# Nanobody swaps against a Rhodovulum primase-like DNA-binding domain-containing protein

Target sequence: YREESDPVGAFLTESAIVTGAEADFIYSRELIEAFNFWLEDRGETRWGGRTVSNRLKQKASRWRHPHTGKSFIPAKRDATGYRGLRFTDEFAVRMADRRDHGGAGAPVAEPF

Starting nanobody, numbered sequentially along the chain: EVQLVESGGGLVQAGGSLRLSCVASGIITDDDAMAWYRQPPGNERDWVATILNDNKDYADSVKGRFTVSRDNAKNTLYLQMNSLEPEDTATYYCWDFDRDIWGQGTLVTVSS

The two are predicted to dock like this:
Amino acid sequence: YREESDPVGAFLTESAIVTGAEADFIYSRELIEAFNFWLEDRGETRWGGRTVSNRLKQKASRWRHPHTGKSFIPAKRDATGYRGLRFTDEFAVRMADRRDHGGAGAPVAEPF
Amino acid sequence: EVQLVESGGGLVQAGGSLRLSCVASGIITDDDAMAWYRQPPGNERDWVATILNDNKDYADSVKGRFTVSRDNAKNTLYLQMNSLEPEDTATYYCWDFDRDIWGQGTLVTVSS
């Protein structure tokens, strides 16, 4: 089931950029919520935070950019997170739009 | 409850070497993401190196001079520091990502 059961890898591939830059940092809580937003955007059920966290860490341990050697790694600022990682501009806009609309997104009723 | 205890700090001349140890009171495995941070006098705590499975990452300022490693049989994380410079003077801390715990720190002073 590994290849069938790698939605965290798919999320990172579609929604994130591995920069390796010290200035790029995503908090664990934010990354977990982003993954669950991505799941819901695909019509799938949210995962528990611990499960997402463990899977994110496993991805960090295994990947390096083939040309630059850049990676993202577990790190600590004022809270835990990952450094060397940022969202794509497209995905960041989609997340911001959902937060501004309270996460609902769907029309309640069609006007006619 | 797991505790981390650093040791191996001390006074060394520039160009010298030290090896720091961080002993965990509980079992650590390759899946435990662990890191070294340092806090220079009067400054914020800076990232130095991270180890997770076979992946090792270093701050640009220490690449080629410092090596992180661990011995899971001894529950110990190591930092080998070579070609030490006065700018490496700091209190060095061990950090465990999954448990979000720190050691007490060990002071390294590099004299010119």

Every structure and binding outcome here is a computed prediction, not a measurement.

## p.Asn55Lys

Q: Binder Asn55, in CDR2, hydrogen-bonds to the backbone of target Ser61 and rests against Arg64. Before I order p.Asn55Lys, does it hurt binding?

A: No, it is predicted to help, and this mutant becomes the current lead. Lys55 hydrogen-bonds to target Ser71 and the backbones of Ala60 and Phe72, while lying against Ser61. Its long, flexible chain probably carries its amine to oxygens that asparagine cannot reach.

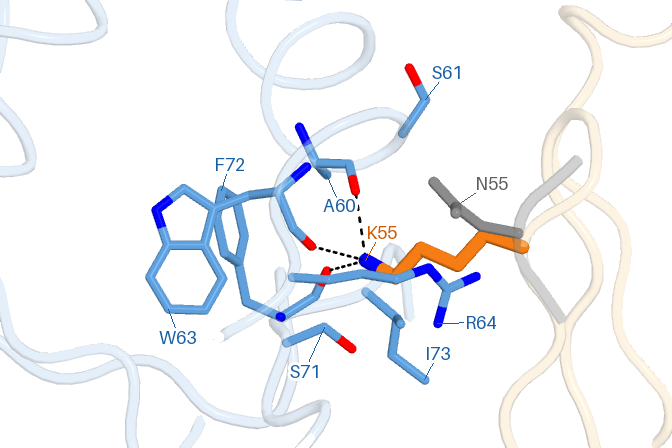
Binder p.Asn55Lys near target Ala60, Ser61, Ser71 and Phe72, with the old side chain gray, the new one orange and the target blue. The close-ups each come from a single predicted structure, whose polar contacts are dashed; the text counts only contacts that most of the models share.

## p.Leu52Phe, p.Lys55Phe and p.Asp100Asn

Q: Binder Leu52 (CDR2) sits against target Lys57, Ser61 and Pro74, Lys55 makes its hydrogen bonds, and Asp100 (CDR3) salt-bridges target Lys76 and touches Thr80. Do these swaps help, hurt or do neither?

A: They hurt badly in the prediction, which finds no reliable binding arrangement. Added bulk, lost hydrogen bonds and a lost charge pair could all contribute.

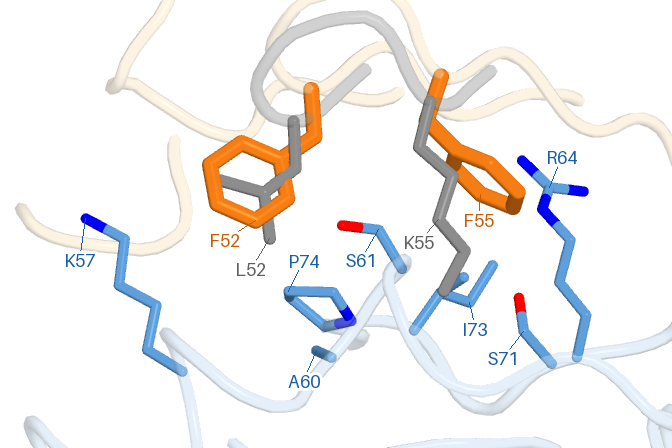
Binder p.Leu52Phe and p.Lys55Phe near target Lys57, Ser61, Ser71 and Pro74.

## p.Lys55Met, p.Ala59Asn and p.Phe97Asn

Q: Besides Lys55, these replace binder Ala59 (CDR2), which has no steady contact, and Phe97 (CDR3), which nestles against target Lys57, Pro74, Thr80 and Tyr82. I can only afford improvements, so does this mutant qualify?

A: It doesn't; predicted binding falls sharply. Met55 touches only target Ile73 and Asn97 only Pro74. Asn59 gains a hydrogen bond to target Glu22, apparently too little to offset the losses.

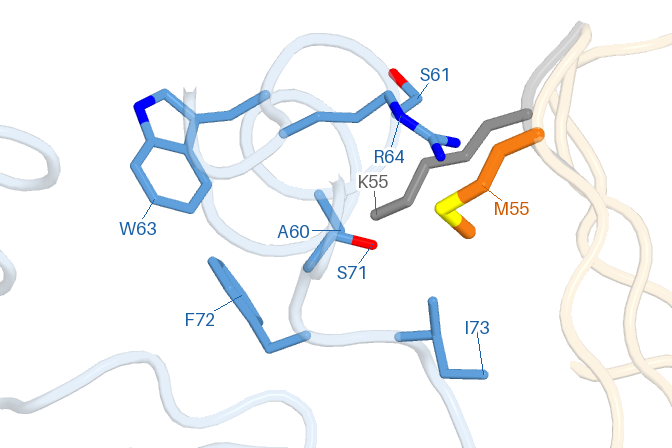
Binder p.Lys55Met near target Ala60, Ser71 and Ile73.

## p.Asp54Tyr, p.Lys56Thr and p.Asp98Glu

Q: Binder Asp54 and Lys56 (CDR2) make no lasting contacts, while Asp98 (CDR3) leans on target Lys57 and salt-bridges it. Before I order these swaps, do they hurt?

A: Yes, modelled binding suffers greatly. Tyr54 and Thr56 find no partners, and Glu98 keeps the bridge but not the close packing. Binder Trp47 and Asp57 leave target Ile73, with Asp57 now bridging Arg83. The interface may have shifted, but no single swap can be blamed.

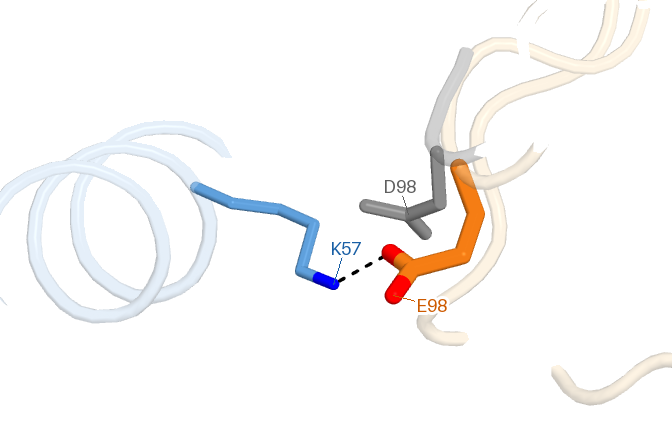
Binder p.Asp98Glu beside target Lys57.

## p.Thr50Leu, p.Leu52Glu and p.Lys56Gln

Q: In CDR2, binder Thr50 grazes target Ile73 and Pro74, Leu52 covers Lys57, Ser61 and Pro74, and Lys56 has no regular partner. How do these swaps rate?

A: They are predicted to hurt severely, leaving no dependable fit. Glutamate may be costly against the nonpolar ring of target Pro74, or Leu50 may crowd the site.

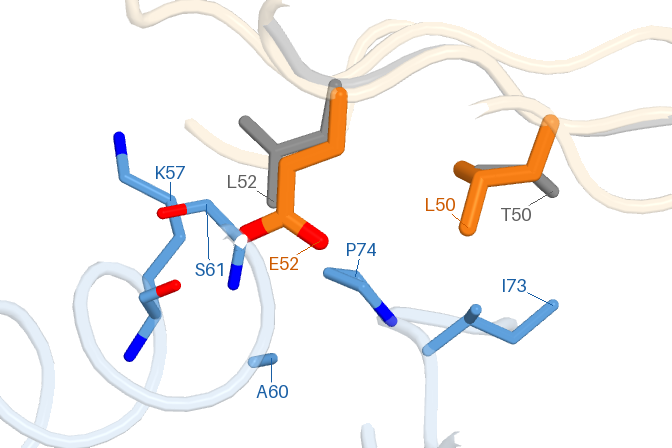
Binder p.Thr50Leu and p.Leu52Glu laid onto the current lead's pose, near target Ser61, Ile73 and Pro74.

## p.Leu52Ile, p.Asp57Asn and p.Asp100Ser

Q: Binder Leu52 touches target Lys57, Ser61 and Pro74, binder Asp57 (CDR2) rests on target Ile73, and Asp100 pairs with target Lys76. Do these swaps earn a place in my budget?

A: They don't; predicted binding drops steeply and the placement becomes uncertain. Isoleucine branches closer to the backbone than leucine, and both acids lose their charge, so either shape or electrostatics could be responsible.

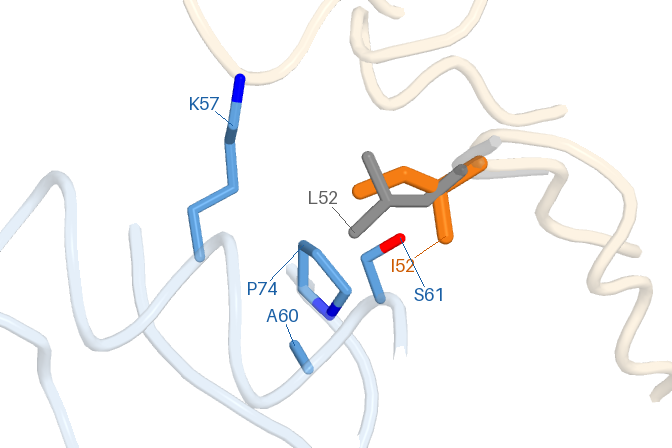
Binder p.Leu52Ile near target Lys57, Ser61 and Pro74.

## p.Lys55Phe

Q: Binder Lys55 hydrogen-bonds to target Ala60, Ser71 and Phe72. Before I order p.Lys55Phe alone, does it hurt?

A: Yes, predicted binding suffers. Phe55 settles against target Ser61 and Ile73, binder Asp57 leaves Ile73, and binder Asn53 gains a hydrogen bond to target Arg62. Ring packing seems a poor substitute for lysine's hydrogen bonds.

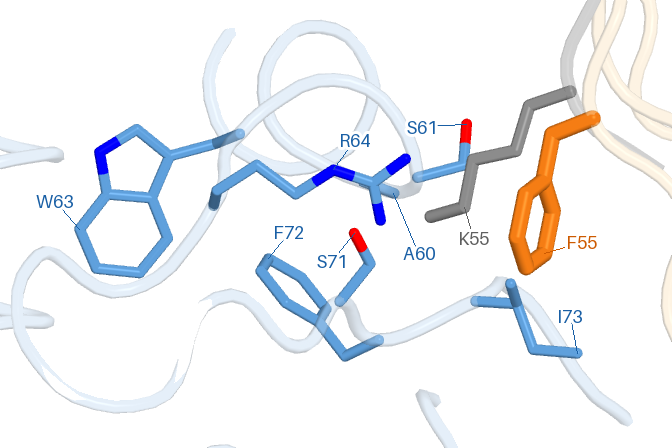
Binder p.Lys55Phe near target Ser61, Ser71 and Ile73.

## p.Phe97Gly

Q: Binder Phe97 lies against target Lys57, Pro74, Thr80 and Tyr82. Is p.Phe97Gly helpful, harmful or neutral?

A: Harmful, by the prediction. Gly97 holds no steady contact, binder Asp31 loses its backbone hydrogen bond to target Lys57, and Lys55 loses its bond to target Phe72. Removing the whole side chain probably leaves a gap and loosens CDR3.

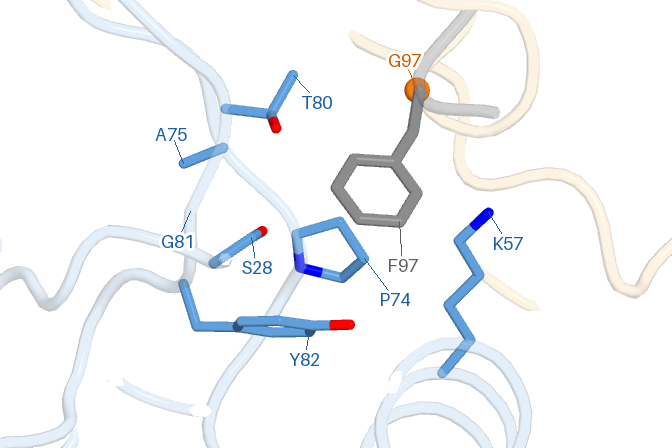
Binder p.Phe97Gly near target Lys57, Pro74, Thr80 and Tyr82.

## p.Tyr58Arg

Q: Binder Tyr58, in CDR2, has no consistent target contact. If I fund only gains, does p.Tyr58Arg qualify?

A: It doesn't; computed binding goes down. Arg58 only brushes target Glu22. Binder Asp57 gains a salt bridge to target Arg83, while binder Trp95 loses touch with target Pro74. These mixed changes do not clearly explain the decline.

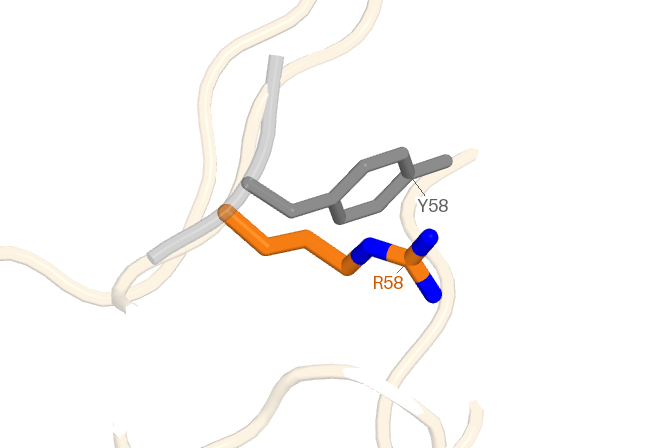
Binder p.Tyr58Arg, with no target residue close enough to be drawn.

## p.Lys55Trp

Q: Binder Lys55 reaches target Ser71 and the Ala60 and Phe72 backbones. Before p.Lys55Trp goes on my order sheet, does it hurt?

A: Yes, binding is expected to weaken. Trp55 lies against target Ser61 and Ser71 without hydrogen-bonding, and binder Asp57 comes off target Ile73. As with phenylalanine, this polar spot seems to prefer a flexible donor to a rigid ring.

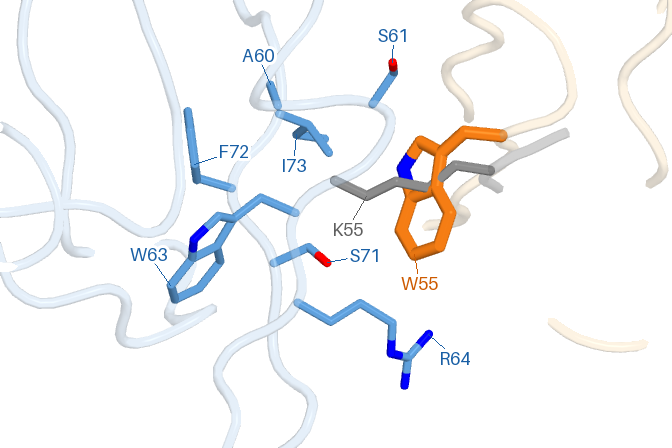
Binder p.Lys55Trp near target Ser61, Ser71 and Phe72.

## p.Asp57Leu, p.Phe97Leu and p.Asp100Tyr

Q: Binder Asp57 touches target Ile73, Phe97 fills the patch around target Pro74 and Tyr82, and Asp100 bridges target Lys76. What is the verdict on these swaps?

A: They hurt heavily in the model, with no trustworthy complex emerging. Extra hydrophobic surface may not repay the lost salt bridge, though the three effects cannot be separated.

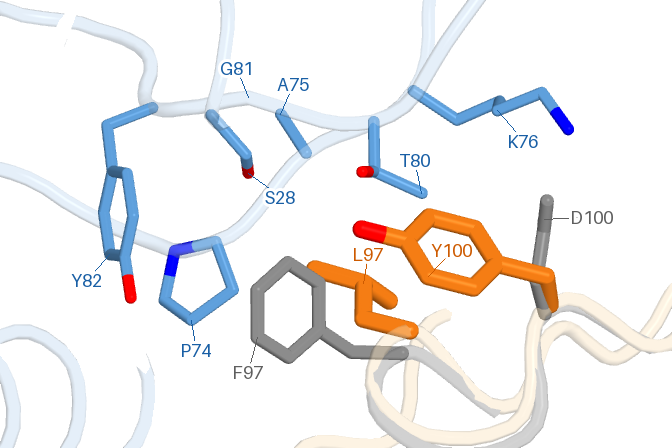
Binder p.Phe97Leu and p.Asp100Tyr laid onto the current lead's pose, near target Pro74, Lys76, Thr80 and Tyr82.

## p.Trp95Glu

Q: Binder Trp95, in CDR3, spans target Pro74, Ala75 and Lys76. Is p.Trp95Glu worth paying for?

A: It isn't; predicted binding plunges, and this swap alone leaves no convincing placement. The broad indole ring probably anchors the binder on this target strand. A smaller, charged side chain cannot supply that surface, even with a lysine nearby.

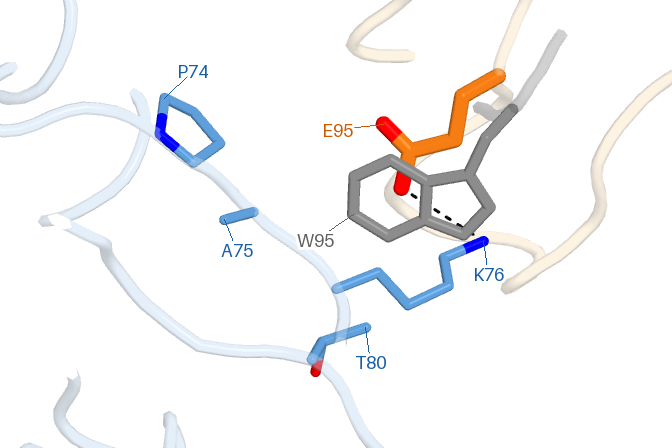
Binder p.Trp95Glu near target Pro74, Ala75 and Lys76.

## p.Asp98Tyr

Q: Binder Asp98 packs against target Lys57 and forms a salt bridge with it. Before I order p.Asp98Tyr, does it hurt?

A: Yes, modelled binding suffers badly. Tyr98 merely skims target Asn54 and Lys57. Losing a close-fitting charge partner for that helix lysine is the likely cause.

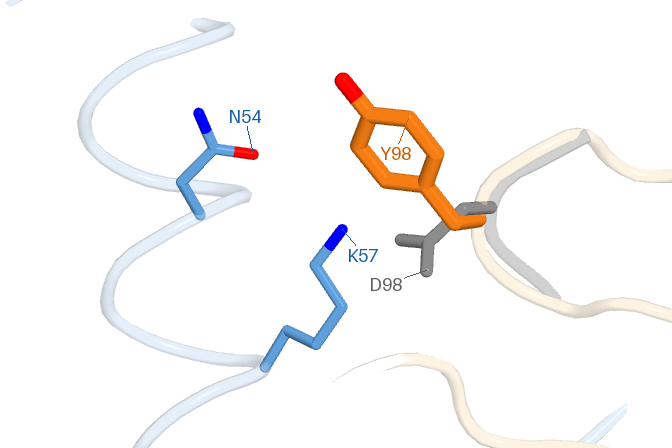
Binder p.Asp98Tyr near target Asn54 and Lys57.

## p.Lys55Phe, p.Lys56Thr and p.Phe97Gly

Q: Binder Lys55 bonds to target Ala60, Ser71 and Phe72, Lys56 has no steady partner, and Phe97 covers the target Pro74 patch. Do these swaps help, hurt or do neither?

A: They hurt greatly in the prediction. Phe55 touches only target Ile73, while Thr56 and Gly97 hold nothing. The swaps at 55 and 97 each do harm alone, so their costs probably add.

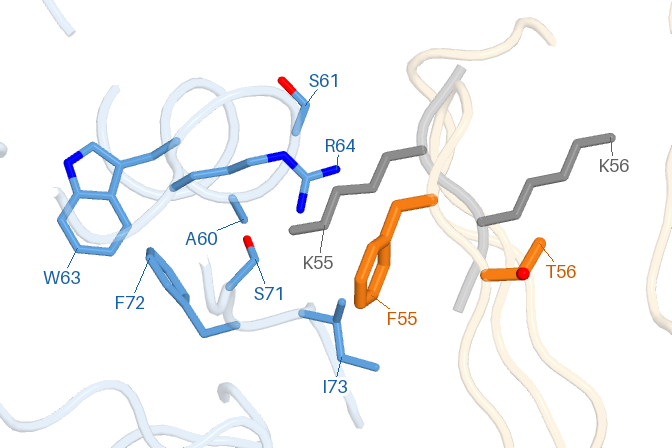
Binder p.Lys55Phe and p.Lys56Thr near target Ser61, Ser71 and Ile73.

## p.Lys55Phe, p.Phe97Gly and p.Asp100Asn

Q: The same two binder contacts, Lys55 and Phe97, now change alongside Asp100, the partner of target Lys76. Does this mutant make my budget?

A: It doesn't; computed binding falls a long way, with no settled arrangement. The previous mutant keeps Asp100 and still finds a position, hinting that this salt bridge helps seat the binder.

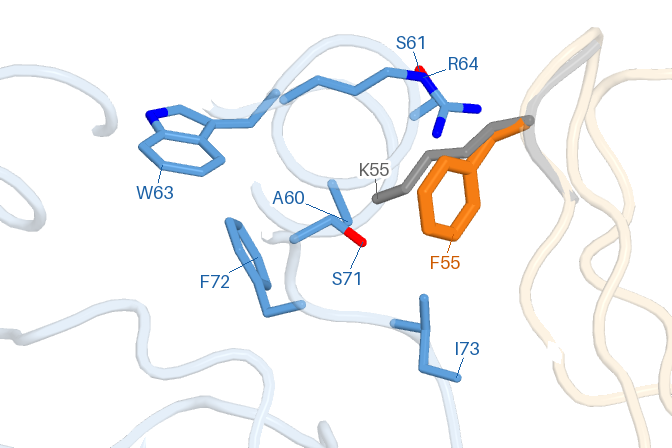
Binder p.Lys55Phe laid onto the current lead's pose, near target Ser61, Ser71 and Phe72.

## p.Asp31Thr, p.Lys55Asn and p.Asp57Ala

Q: The backbone of binder Asp31 (CDR1) hydrogen-bonds to target Lys57, Lys55 has its three hydrogen bonds, and binder Asp57 touches target Ile73. Before I order these swaps, do they hurt?

A: Yes, predicted binding declines. Thr31 and Ala57 preserve the old contacts, but Asn55 bonds only to target Arg64. Reversing the earlier gain at 55 is a plausible cause, although CDR3 also loses touch with target Thr80 and Tyr82.

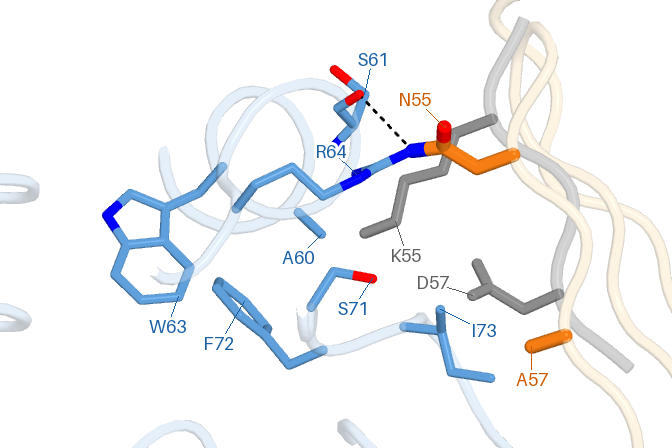
Binder p.Lys55Asn and p.Asp57Ala near target Arg64, Ser71 and Ile73.

## p.Asp31Glu, p.Asp57Arg and p.Phe97Ser

Q: Binder Asp31 holds target Lys57 through its backbone, binder Asp57 rests on target Ile73, and Phe97 contacts target Lys57, Pro74, Thr80 and Tyr82. How do these swaps rate?

A: They are predicted to help, and all three carry forward as the current lead. The longer Glu31 salt-bridges target Arg62. Arg57 keeps Ile73 and hydrogen-bonds to target Ser71, despite the like charge of Arg64 nearby. Ser97 touches only target Pro74, and Lys55 loses its bond to target Phe72. The new polar links may outweigh these losses, but no swap can claim the credit alone.

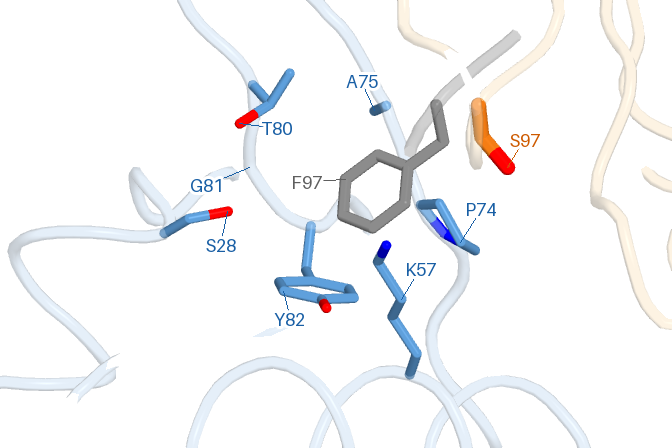
Binder p.Phe97Ser near target Lys57, Pro74, Thr80 and Tyr82.

## p.Ala33Glu, p.Ser97Leu and p.Asp100Asn

Q: Binder Ala33 (CDR1) and Ser97 both touch target Pro74, and Asp100 bridges target Lys76. With money only for improvements, do these swaps qualify?

A: They don't; predicted binding drops sharply and no credible fit remains. Larger side chains may crowd target Pro74, and the Lys76 charge partner is gone too.

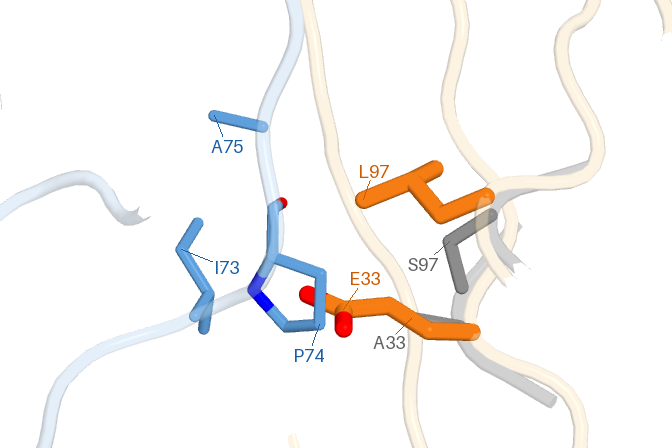
Binder p.Ala33Glu and p.Ser97Leu laid onto the current lead's pose, near target Ile73, Pro74 and Ala75.

## What this target wants

The best design carries p.Asp31Glu, p.Asn55Lys, p.Asp57Arg and p.Phe97Ser. It is predicted to bind far better than the start, with a confidently modelled interface.

Final sequence: EVQLVESGGGLVQAGGSLRLSCVASGIITDEDAMAWYRQPPGNERDWVATILNDKKRYADSVKGRFTVSRDNAKNTLYLQMNSLEPEDTATYYCWDSDRDIWGQGTLVTVSS

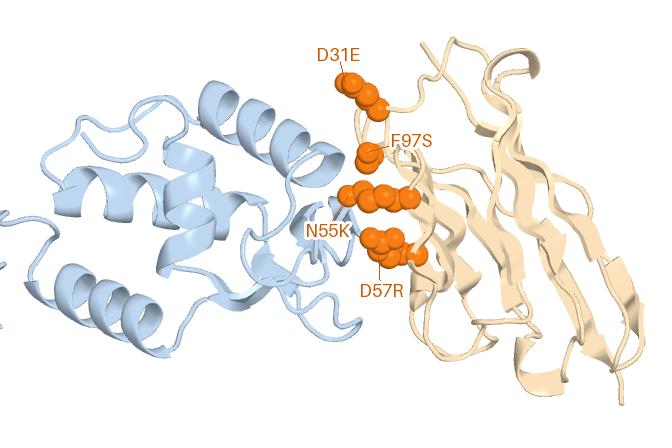
The final complex, with the target pale blue, the binder pale orange and side chains that differ from the start as orange spheres.

The predictions favor close packing along the target strand from Ile73 to Lys76, above all by a broad aromatic at binder position 95. Binder Ala33, Thr50 and Ser97 complete that surface, joined by framework Tyr37, Trp47 and Trp102.

Around it, they favor acids facing basic residues: binder Glu31 with target Arg62, Asp98 with target Lys57, and Asp100 with target Lys76. Near target Ala60, Ser61 and Ser71, they favor hydrogen-bond donors, especially the long Lys55, accompanied by Asn53 and Arg57.

They argue against rings at binder positions 55 and 98, glutamate at 95, arginine at 58 and glycine at 97, although serine at 97 works within the best combination. Every mutant altering binder Leu52 or Asp100 loses a reliable fit, so both look worth keeping, though neither is tested alone.